# Nanobody variants against an Oceanotoga acetyltransferase

The target was a GNAT superfamily acetyltransferase from Oceanotoga.

Target sequence: MIKVFKANLNNIDFICDLSESLNYKNVFDVENGVLIRVLDKNTVENNIDNFLIASVDDEFAGFLWYSWDYPYDMINNTVLYEDISDCVYSEQIGVSRKYKRCGIGRAFYEYLSALTGKNVLVYVNKEPEGNLASLNFHKSVGFKVVGIFEADEFVGIKGFKSYLLKK

Starting nanobody, numbered sequentially rather than by an antibody scheme: QVQLQESGGGLVQAGGSLRLSCAASGIALIGTSIAWYRQTPGKQRERIAIILLTGKIEYVDSVKGRFTISRDDAKNTMYLQMNSLIPEDTAVYYCNLDYRQGFNLESFWGRGTQVTVSS

Modelled complex:
């Protein structure tokens, strides 16, 4: 049984460990310029009120980190196809490989929408050749492309492009 | 070094008012989103008021109409005006500031100030 709930300080080690585990594996299998972040304890602790935890049969299986504001410096340089007001932003989602394809991602985004009463935004990398797994995942849970961000150089990457998705 | 310091807490009778202040140093409030949270013993910290970067203000239902969040950018200080206080408002109140550059989000917290509402 999948349960989603707000994180607390006791979940910090789980969040940090999972983010590290996923980053190591994903760098070689699915990455083309995707920002995959290993989350340190200070970052998680300072943002703990905006983390969600998923469990499957009382075993921790994933996290979602969200924020009330979006990255407006990126938004200001995004070609938008529709209105994005009154949304929250999905900072990062991590799902344990043991529980892959168990519907945890869908459960997270359904919980987040219910918790906040808001639609959800996320950027997924487009170029250089992007995170196709993340793009397909987000589309499968109901996100649609609502914009494209382009920069000549971004975080040390030339020709950076990212989809803005909304659910 | 970014520091947030709350003040203005204390003991107040039910029906009374308090104004909390949160002075920021090491960062300007301009260009950030600011919030107030509260925490009662044994419960998770709850965001009760926020001014988003767009300037939009939101409150949780339990404080709507009684509490007002505001900011004074010239004094680099945020405020929470708390009116019609009830014993259920007893909590430690924290100010919070979020600063973002690209995908990087830095979140800063004050140390908290106790508000106690006596019946």
């Amino acid at each position: 049984m999948i349960k989603v709930f707000k994180a607390n300080l006791n979940n910090i080690d789980f969040i940090c460990d999972l983010s590290e585990s996923l980053n190591y594996k994903n760098v070689f299998d699915v990455e083309n310029g995707v920002l995959i972040r290993v989350l340190d304890k200070n970052t998680v602790e300072n943002n703990i009120d905006n983390f969600l935890i998923a469990s499957v049969d009382d075993e921790f299986a994933g996290f979602l980190w969200y924020s009330w504001d979006y990255p407006y410096d990126m938004i200001n340089n995004t070609v938008l196809y529709e209105d994005i007001s009154d949304c929250v932003y999905s900072e990062q989602i991590g799902v344990s490989r043991k529980y892959k394809r168990c519907g945890i991602g869908r459960a997270f985004y359904e919980y987040l929408s219910a918790l906040t009463g808001k639609n959800v935004l996320v950027y997924v990398n487009k170029e250089p050749e992007g995170n196709l797994a993340s793009l397909n995942f987000h589309k499968s849970v109901g996100f649609k492309v609502v914009g494209i961000f382009e920069a000549d150089e971004f975080v040390g990457i030339k020709g950076f492009k990212s989809y803005l998705l909304k659910k | 070094q970014v520091q947030l310091q709350e003040s203005g807490g204390g003991l107040v009778q039910a029906g009374g008012s308090l104004r909390l202040s949160c002075a920021a140093s090491g960062i300007a409030l301009i260009g950030t989103s600011i919030a107030w949270y509260r925490q009662t013993p044994g419960k998770q910290r709850e965001r009760i008021a926020i001014i988003l970067l767009t300037g939009k203000i939101e409150y949780v239902d339990s404080v709507k109409g009684r509490f007002t969040i505001s900011r004074d950018d010239a004094k680099n200080t945020m405020y929470l005006q708390m009116n019609s206080l009830i014993p259920e408002d007893t909590a430690v109140y924290y100010c919070n500031l979020d600063y973002r550059q690209g995908f990087n989000l830095e979140s800063f917290w004050g140390r908290g100030t106790q508000v106690t509402v006596s019946s």

All structures and binding outcomes here were computed, and none was measured.

## Lys100 and His102

With lysine in place of Arg100 and histidine in place of Gly102, both in CDR3, the binder's predicted affinity fell sharply. Arg100 had formed a salt bridge with target Glu91, hydrogen-bonded to target Ser67 and the Asp69 backbone, and lain against target Tyr70 and Pro71. The Gly102 backbone had hydrogen-bonded to target Asp73. The variant had no reliable pose, and neither mutation could be singled out.

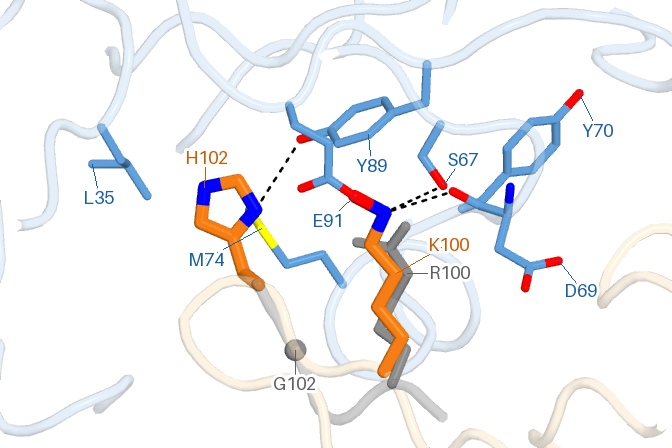
Binder Lys100 and His102 (orange, old side chain gray) near target Ser67, Asp69 and Glu91 (blue). Throughout, dashed lines are the polar contacts of just the one model drawn; the text follows the consensus of the predictions, so the two can differ.

## Tyr33, Asn102 and Arg107

The variant with tyrosine in place of Ser33, asparagine in place of Gly102 and arginine in place of Ser107 was predicted to be strongly affinity-lowering. The original residues had hydrogen-bonded to target Asp69, Asp73 and the Asn46 backbone, respectively. Each replacement was larger, suggesting crowding, but the modelled complex was too uncertain to confirm it.

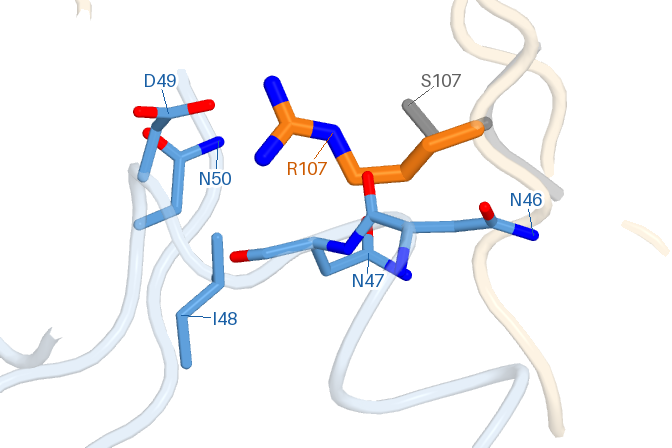
Binder Arg107, overlaid on the earlier pose, beside target Asn46, Asn47 and Asp49.

## Val53, Phe100 and Asn102

Valine in place of Leu53, phenylalanine in place of Arg100 and asparagine in place of Gly102 greatly underperformed the running best in predicted binding. Leu53 had contacted target Asp69 and Tyr72. No dependable pose emerged, though phenylalanine could not have reproduced arginine's salt bridge in any orientation.

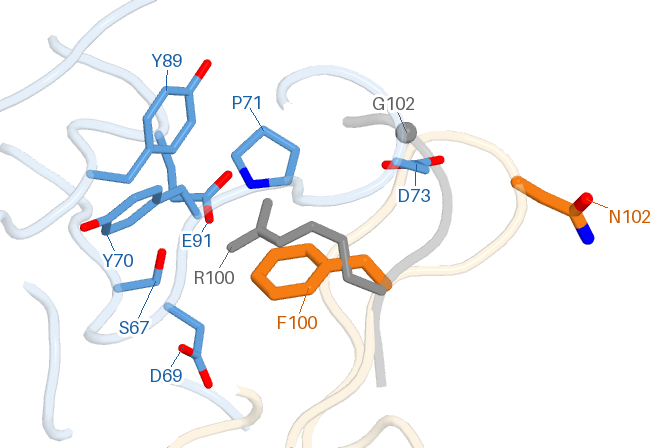
Binder Phe100 and Asn102, overlaid on the earlier pose, near target Tyr70, Asp73 and Glu91.

## Asn102

Asparagine in place of Gly102, evaluated alone, gave a far looser predicted binder than the running best. This mutation was enough to leave the binder without a settled position. Glycine probably allowed a close approach to target Asp73, or a backbone turn that other residues adopt poorly.

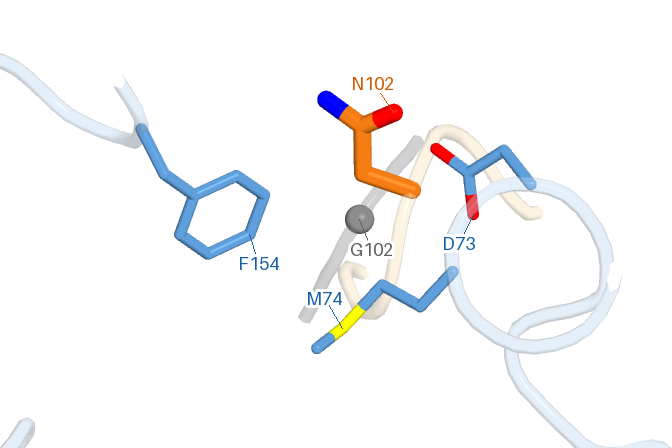
Binder Asn102, overlaid on the earlier pose, near target Asp73, Met74 and Phe154.

## Met53, Thr102 and Met105

Prediction placed methionine in place of Leu53, threonine in place of Gly102 and methionine in place of Leu105 far below the running best. The leucines had rested on target Tyr72 and Trp65, respectively, and the new contacts could not be established. Losing glycine may have sufficed, so the methionines could not be judged.

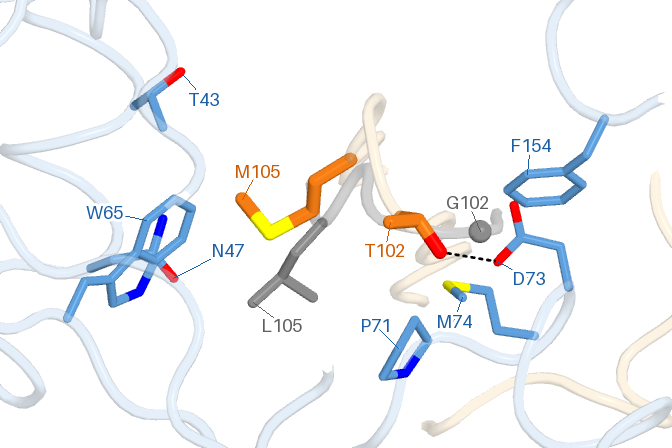
Binder Thr102 and Met105 with target Trp65, Asp73 and Met74.

## Lys102

With lysine in place of Gly102, predicted affinity dropped steeply. A positive charge might have seemed suited to target Asp73, but the binder could not be placed reliably. The need here was apparently for glycine itself, and the starting design remained the running best.

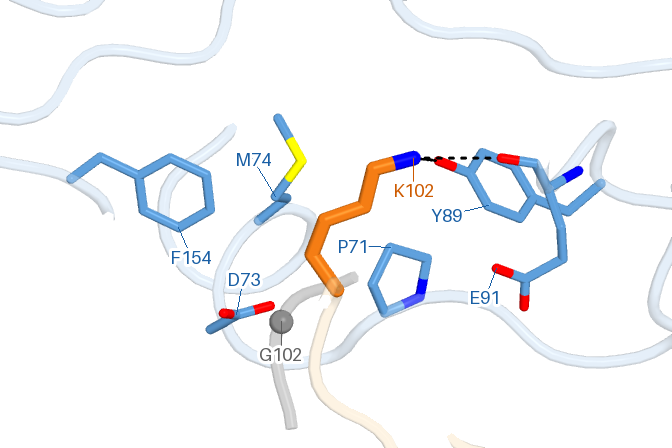
Binder Lys102 near target Asp73, Met74 and Glu91.

## Ile29 and Thr33

The variant with isoleucine in place of Leu29 and threonine in place of Ser33, both in CDR1, was predicted to be affinity-enhancing and became the running best. Thr33 kept the hydrogen bond to target Asp69 and added packing against it, plausibly through its extra methyl group. Binder Arg100 gained a hydrogen bond to the target's Tyr70 backbone. Position 29 had no consistent target contact before or after, making Thr33 the likelier contributor, although neither was tested alone.

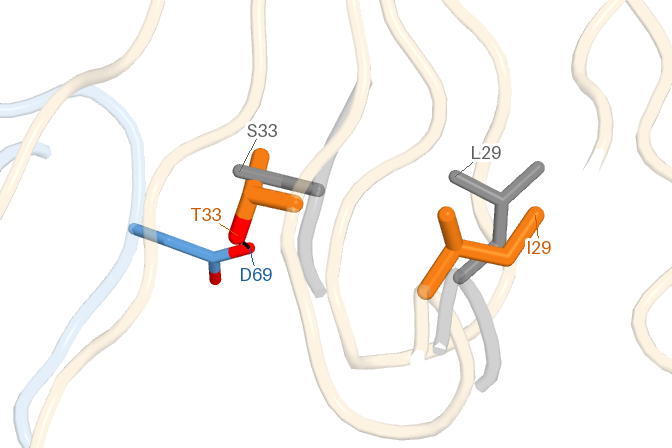
Binder Thr33 and Ile29, shown with target Asp69.

## Lys53, Gln58 and Leu103

Lysine in place of Leu53, glutamine in place of Glu58 and leucine in place of Phe103 underperformed the running best in predicted binding. Lys53 still met target Tyr72, but Gln58 gave up the salt bridge to target Lys118, along with an unfavorable charge pairing with target Asp86. Leu103 retained target Met74 and Phe154 and gained Pro71, but lost Leu35 and Tyr123. Either the missing bridge or the missing aromatic ring could have been responsible.

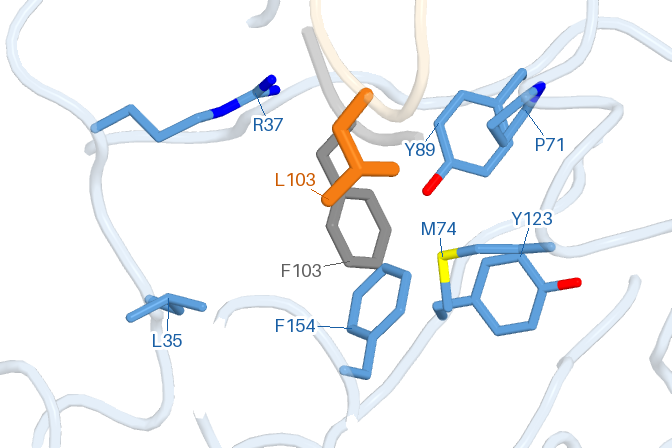
Binder Leu103 with target Leu35, Met74, Tyr123 and Phe154.

## His107

Histidine in place of Ser107, in CDR3, produced a looser predicted binder than the running best. Histidine touched target Asn46 and Asn47 and hydrogen-bonded to the latter, but serine's bond to the Asn46 backbone disappeared. Binder Arg100 also lost its bond to the target's Tyr70 backbone. The new contacts apparently did not compensate.

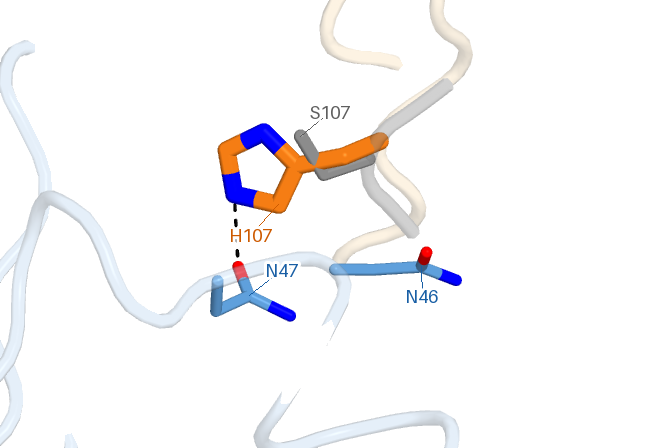
Binder His107 beside target Asn46 and Asn47.

## Leu50

The computation put leucine in place of Ile50, in CDR2, far below the running best. Both isomers lay against target Trp68, while binder Phe103 lost contact with target Tyr123 and gained a backbone hydrogen bond to target Arg37. These shifts did not readily explain so large a decline.

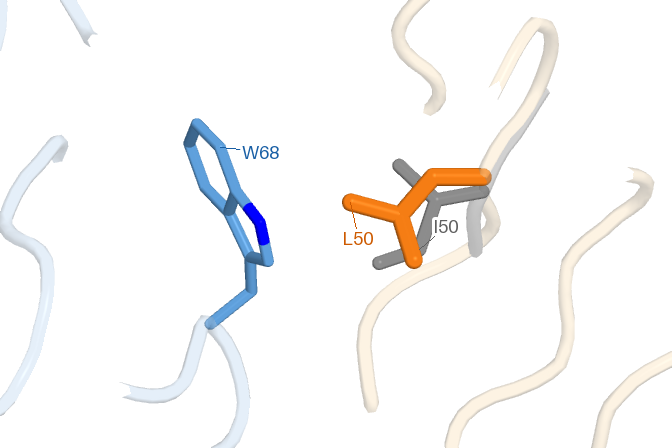
Binder Leu50 beside target Trp68.

## Tyr50

With tyrosine in place of Ile50, predicted affinity fell substantially. Contact with target Trp68 persisted, but binder Ser107 lost its bond to the target's Asn46 backbone. Together with the leucine result, this suggested that isoleucine's particular shape helped seat the binder.

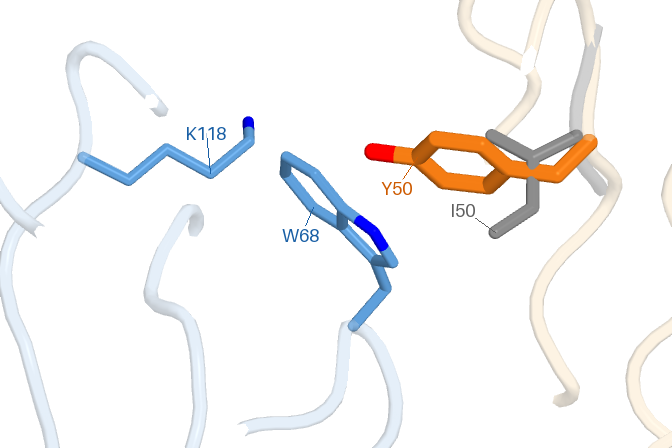
Binder Tyr50 near target Trp68 and Lys118.

## Asn107

The variant with asparagine in place of Ser107 was predicted to be strongly affinity-lowering. It yielded no trustworthy pose. Since asparagine and histidine can both form hydrogen bonds, serine's advantage beside target Asn46 probably lay in its short reach.

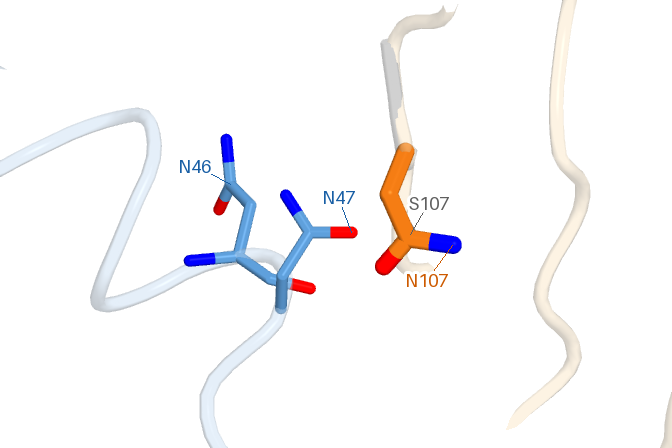
Binder Asn107, overlaid on the earlier pose, beside target Asn46 and Asn47.

## Lys99

Lysine in place of Tyr99, in CDR3, outperformed the running best in predicted binding and was carried forward. Neither residue consistently touched the target. Elsewhere, the binder's Phe103 backbone gained a hydrogen bond to target Arg37, binder Lys56 no longer sat near the like-charged target Lys118, and binder Arg100 lost its bond to the target's Tyr70 backbone. Each shift had also occurred in a poorer variant, so the contacts left the gain unexplained.

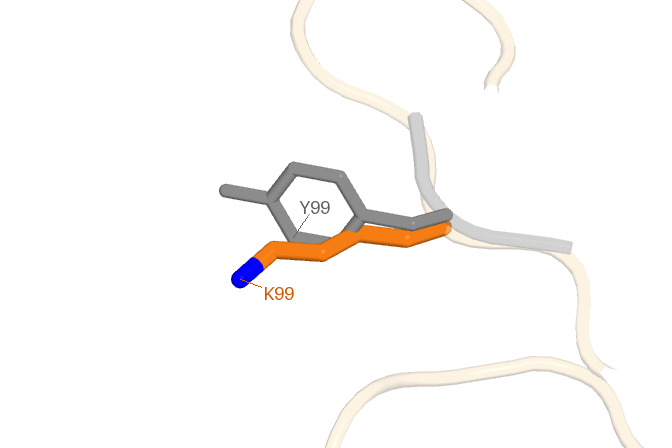
Binder Lys99, with no target residue near enough to draw.

## Gly52 and Tyr105

Glycine in place of Leu52 and tyrosine in place of Leu105 made a much looser predicted binder than the running best. Leu52 had covered target Trp68 and Asp69, and Leu105 had met target Trp65. One mutation may have left a gap and the other added too much bulk, but no credible pose was available to check.

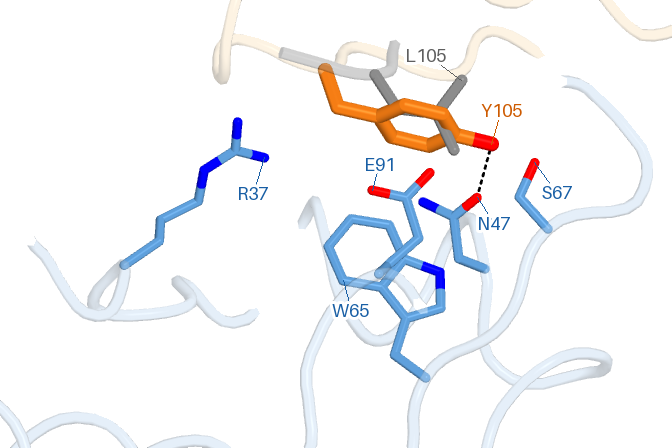
Binder Tyr105 near target Arg37, Trp65 and Glu91.

## Ala105

Prediction ranked alanine in place of Leu105 far below the running best. The short side chain no longer reached target Trp65. Binder Arg100 also lost its bond to the target's Asp69 backbone, and binder Lys56 again approached target Lys118. Leucine probably supplied hydrophobic packing that also steadied CDR3.

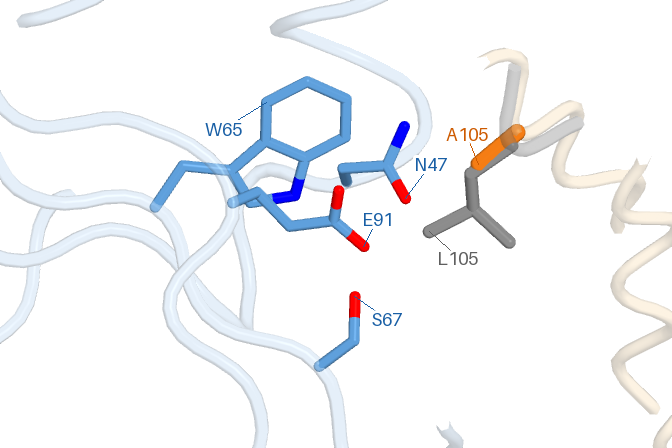
Binder Ala105 with target Asn47, Trp65 and Ser67.

## Arg30, Asn98 and Glu101

With arginine in place of Ile30, asparagine in place of Asp98 and glutamate in place of Gln101, predicted affinity rose, and all three were kept. Position 30 still had no lasting target contact, Asn98 newly grazed target Asn47, and Glu101 only brushed target Asp73, as glutamine had. Binder Phe103 lost its backbone bond to target Arg37. These contacts did not account for the improvement, and no single mutation could be credited.

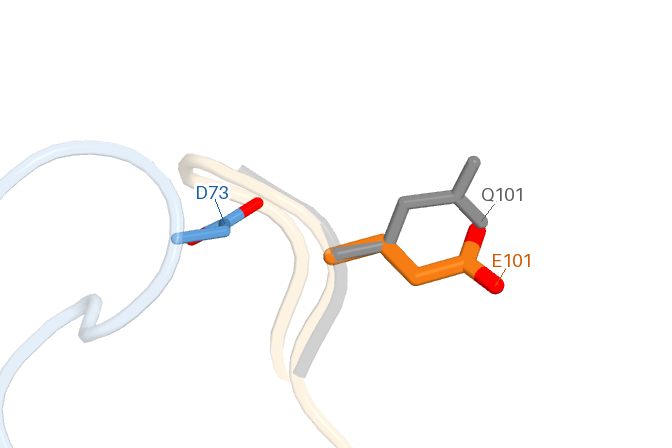
Binder Glu101 near target Asp73.

## Ile33

The variant with isoleucine in place of Thr33 was predicted to be strongly affinity-lowering. Isoleucine still pressed against target Asp69 but could not hydrogen-bond to it, and binder Trp109 lost contact with target Asp49. Serine and threonine had both made that bond, pointing to the hydroxyl as the important feature.

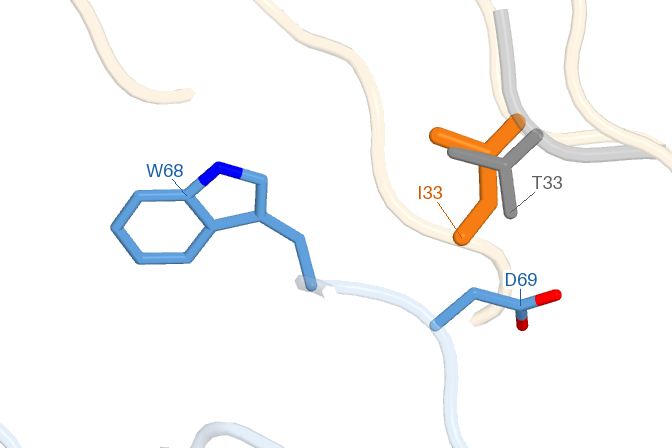
Binder Ile33 beside target Trp68 and Asp69.

## The final design and what the predictions favored

The overall best carried Ile29, Arg30, Thr33, Asn98, Lys99 and Glu101. It had a confidently modelled interface and far better predicted binding than the start.

Final sequence: QVQLQESGGGLVQAGGSLRLSCAASGIAIRGTTIAWYRQTPGKQRERIAIILLTGKIEYVDSVKGRFTISRDDAKNTMYLQMNSLIPEDTAVYYCNLNKREGFNLESFWGRGTQVTVSS

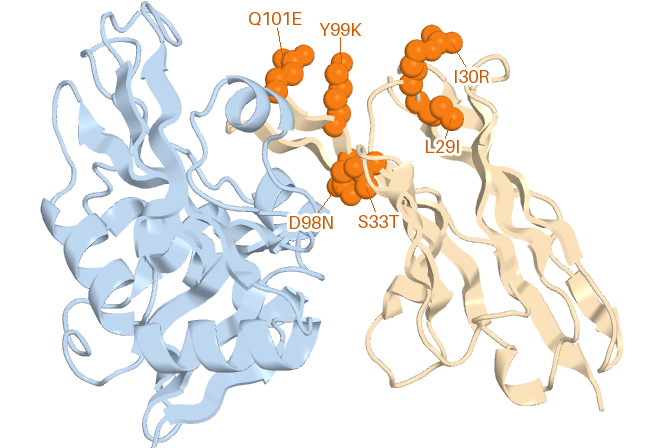
The final complex, with the target pale blue, the binder pale orange and the mutated side chains as orange spheres.

In the binder's CDR3, the predictions favored glycine at 102 beside target Asp73, leucine at 105 against target Trp65, and a small serine at 107 bonded to the target's Asn46 backbone. In the other loops, they favored a hydroxyl at 33 for target Asp69 and isoleucine at 50 against target Trp68. Single mutations supported each of these preferences.

The modelled interface also rested on binder Arg100 paired with target Glu91, aromatic Phe103 among target Met74, Tyr123 and Phe154, Leu52 and Leu53 on target Trp68 and Tyr72, and Glu58 paired with target Lys118. These were changed only in combinations, so their requirements were less certain. Salt bridges from binder Arg45 and Lys56 to target Asp49 and Asp86 went untested, as did the other framework contacts.

The predictions disfavored adding a side chain at binder position 102, enlarging 107, shortening 105, reshaping 50 or removing the hydroxyl at 33. They favored variants that preserved this core, with changes that were conservative or lay outside the main contacts.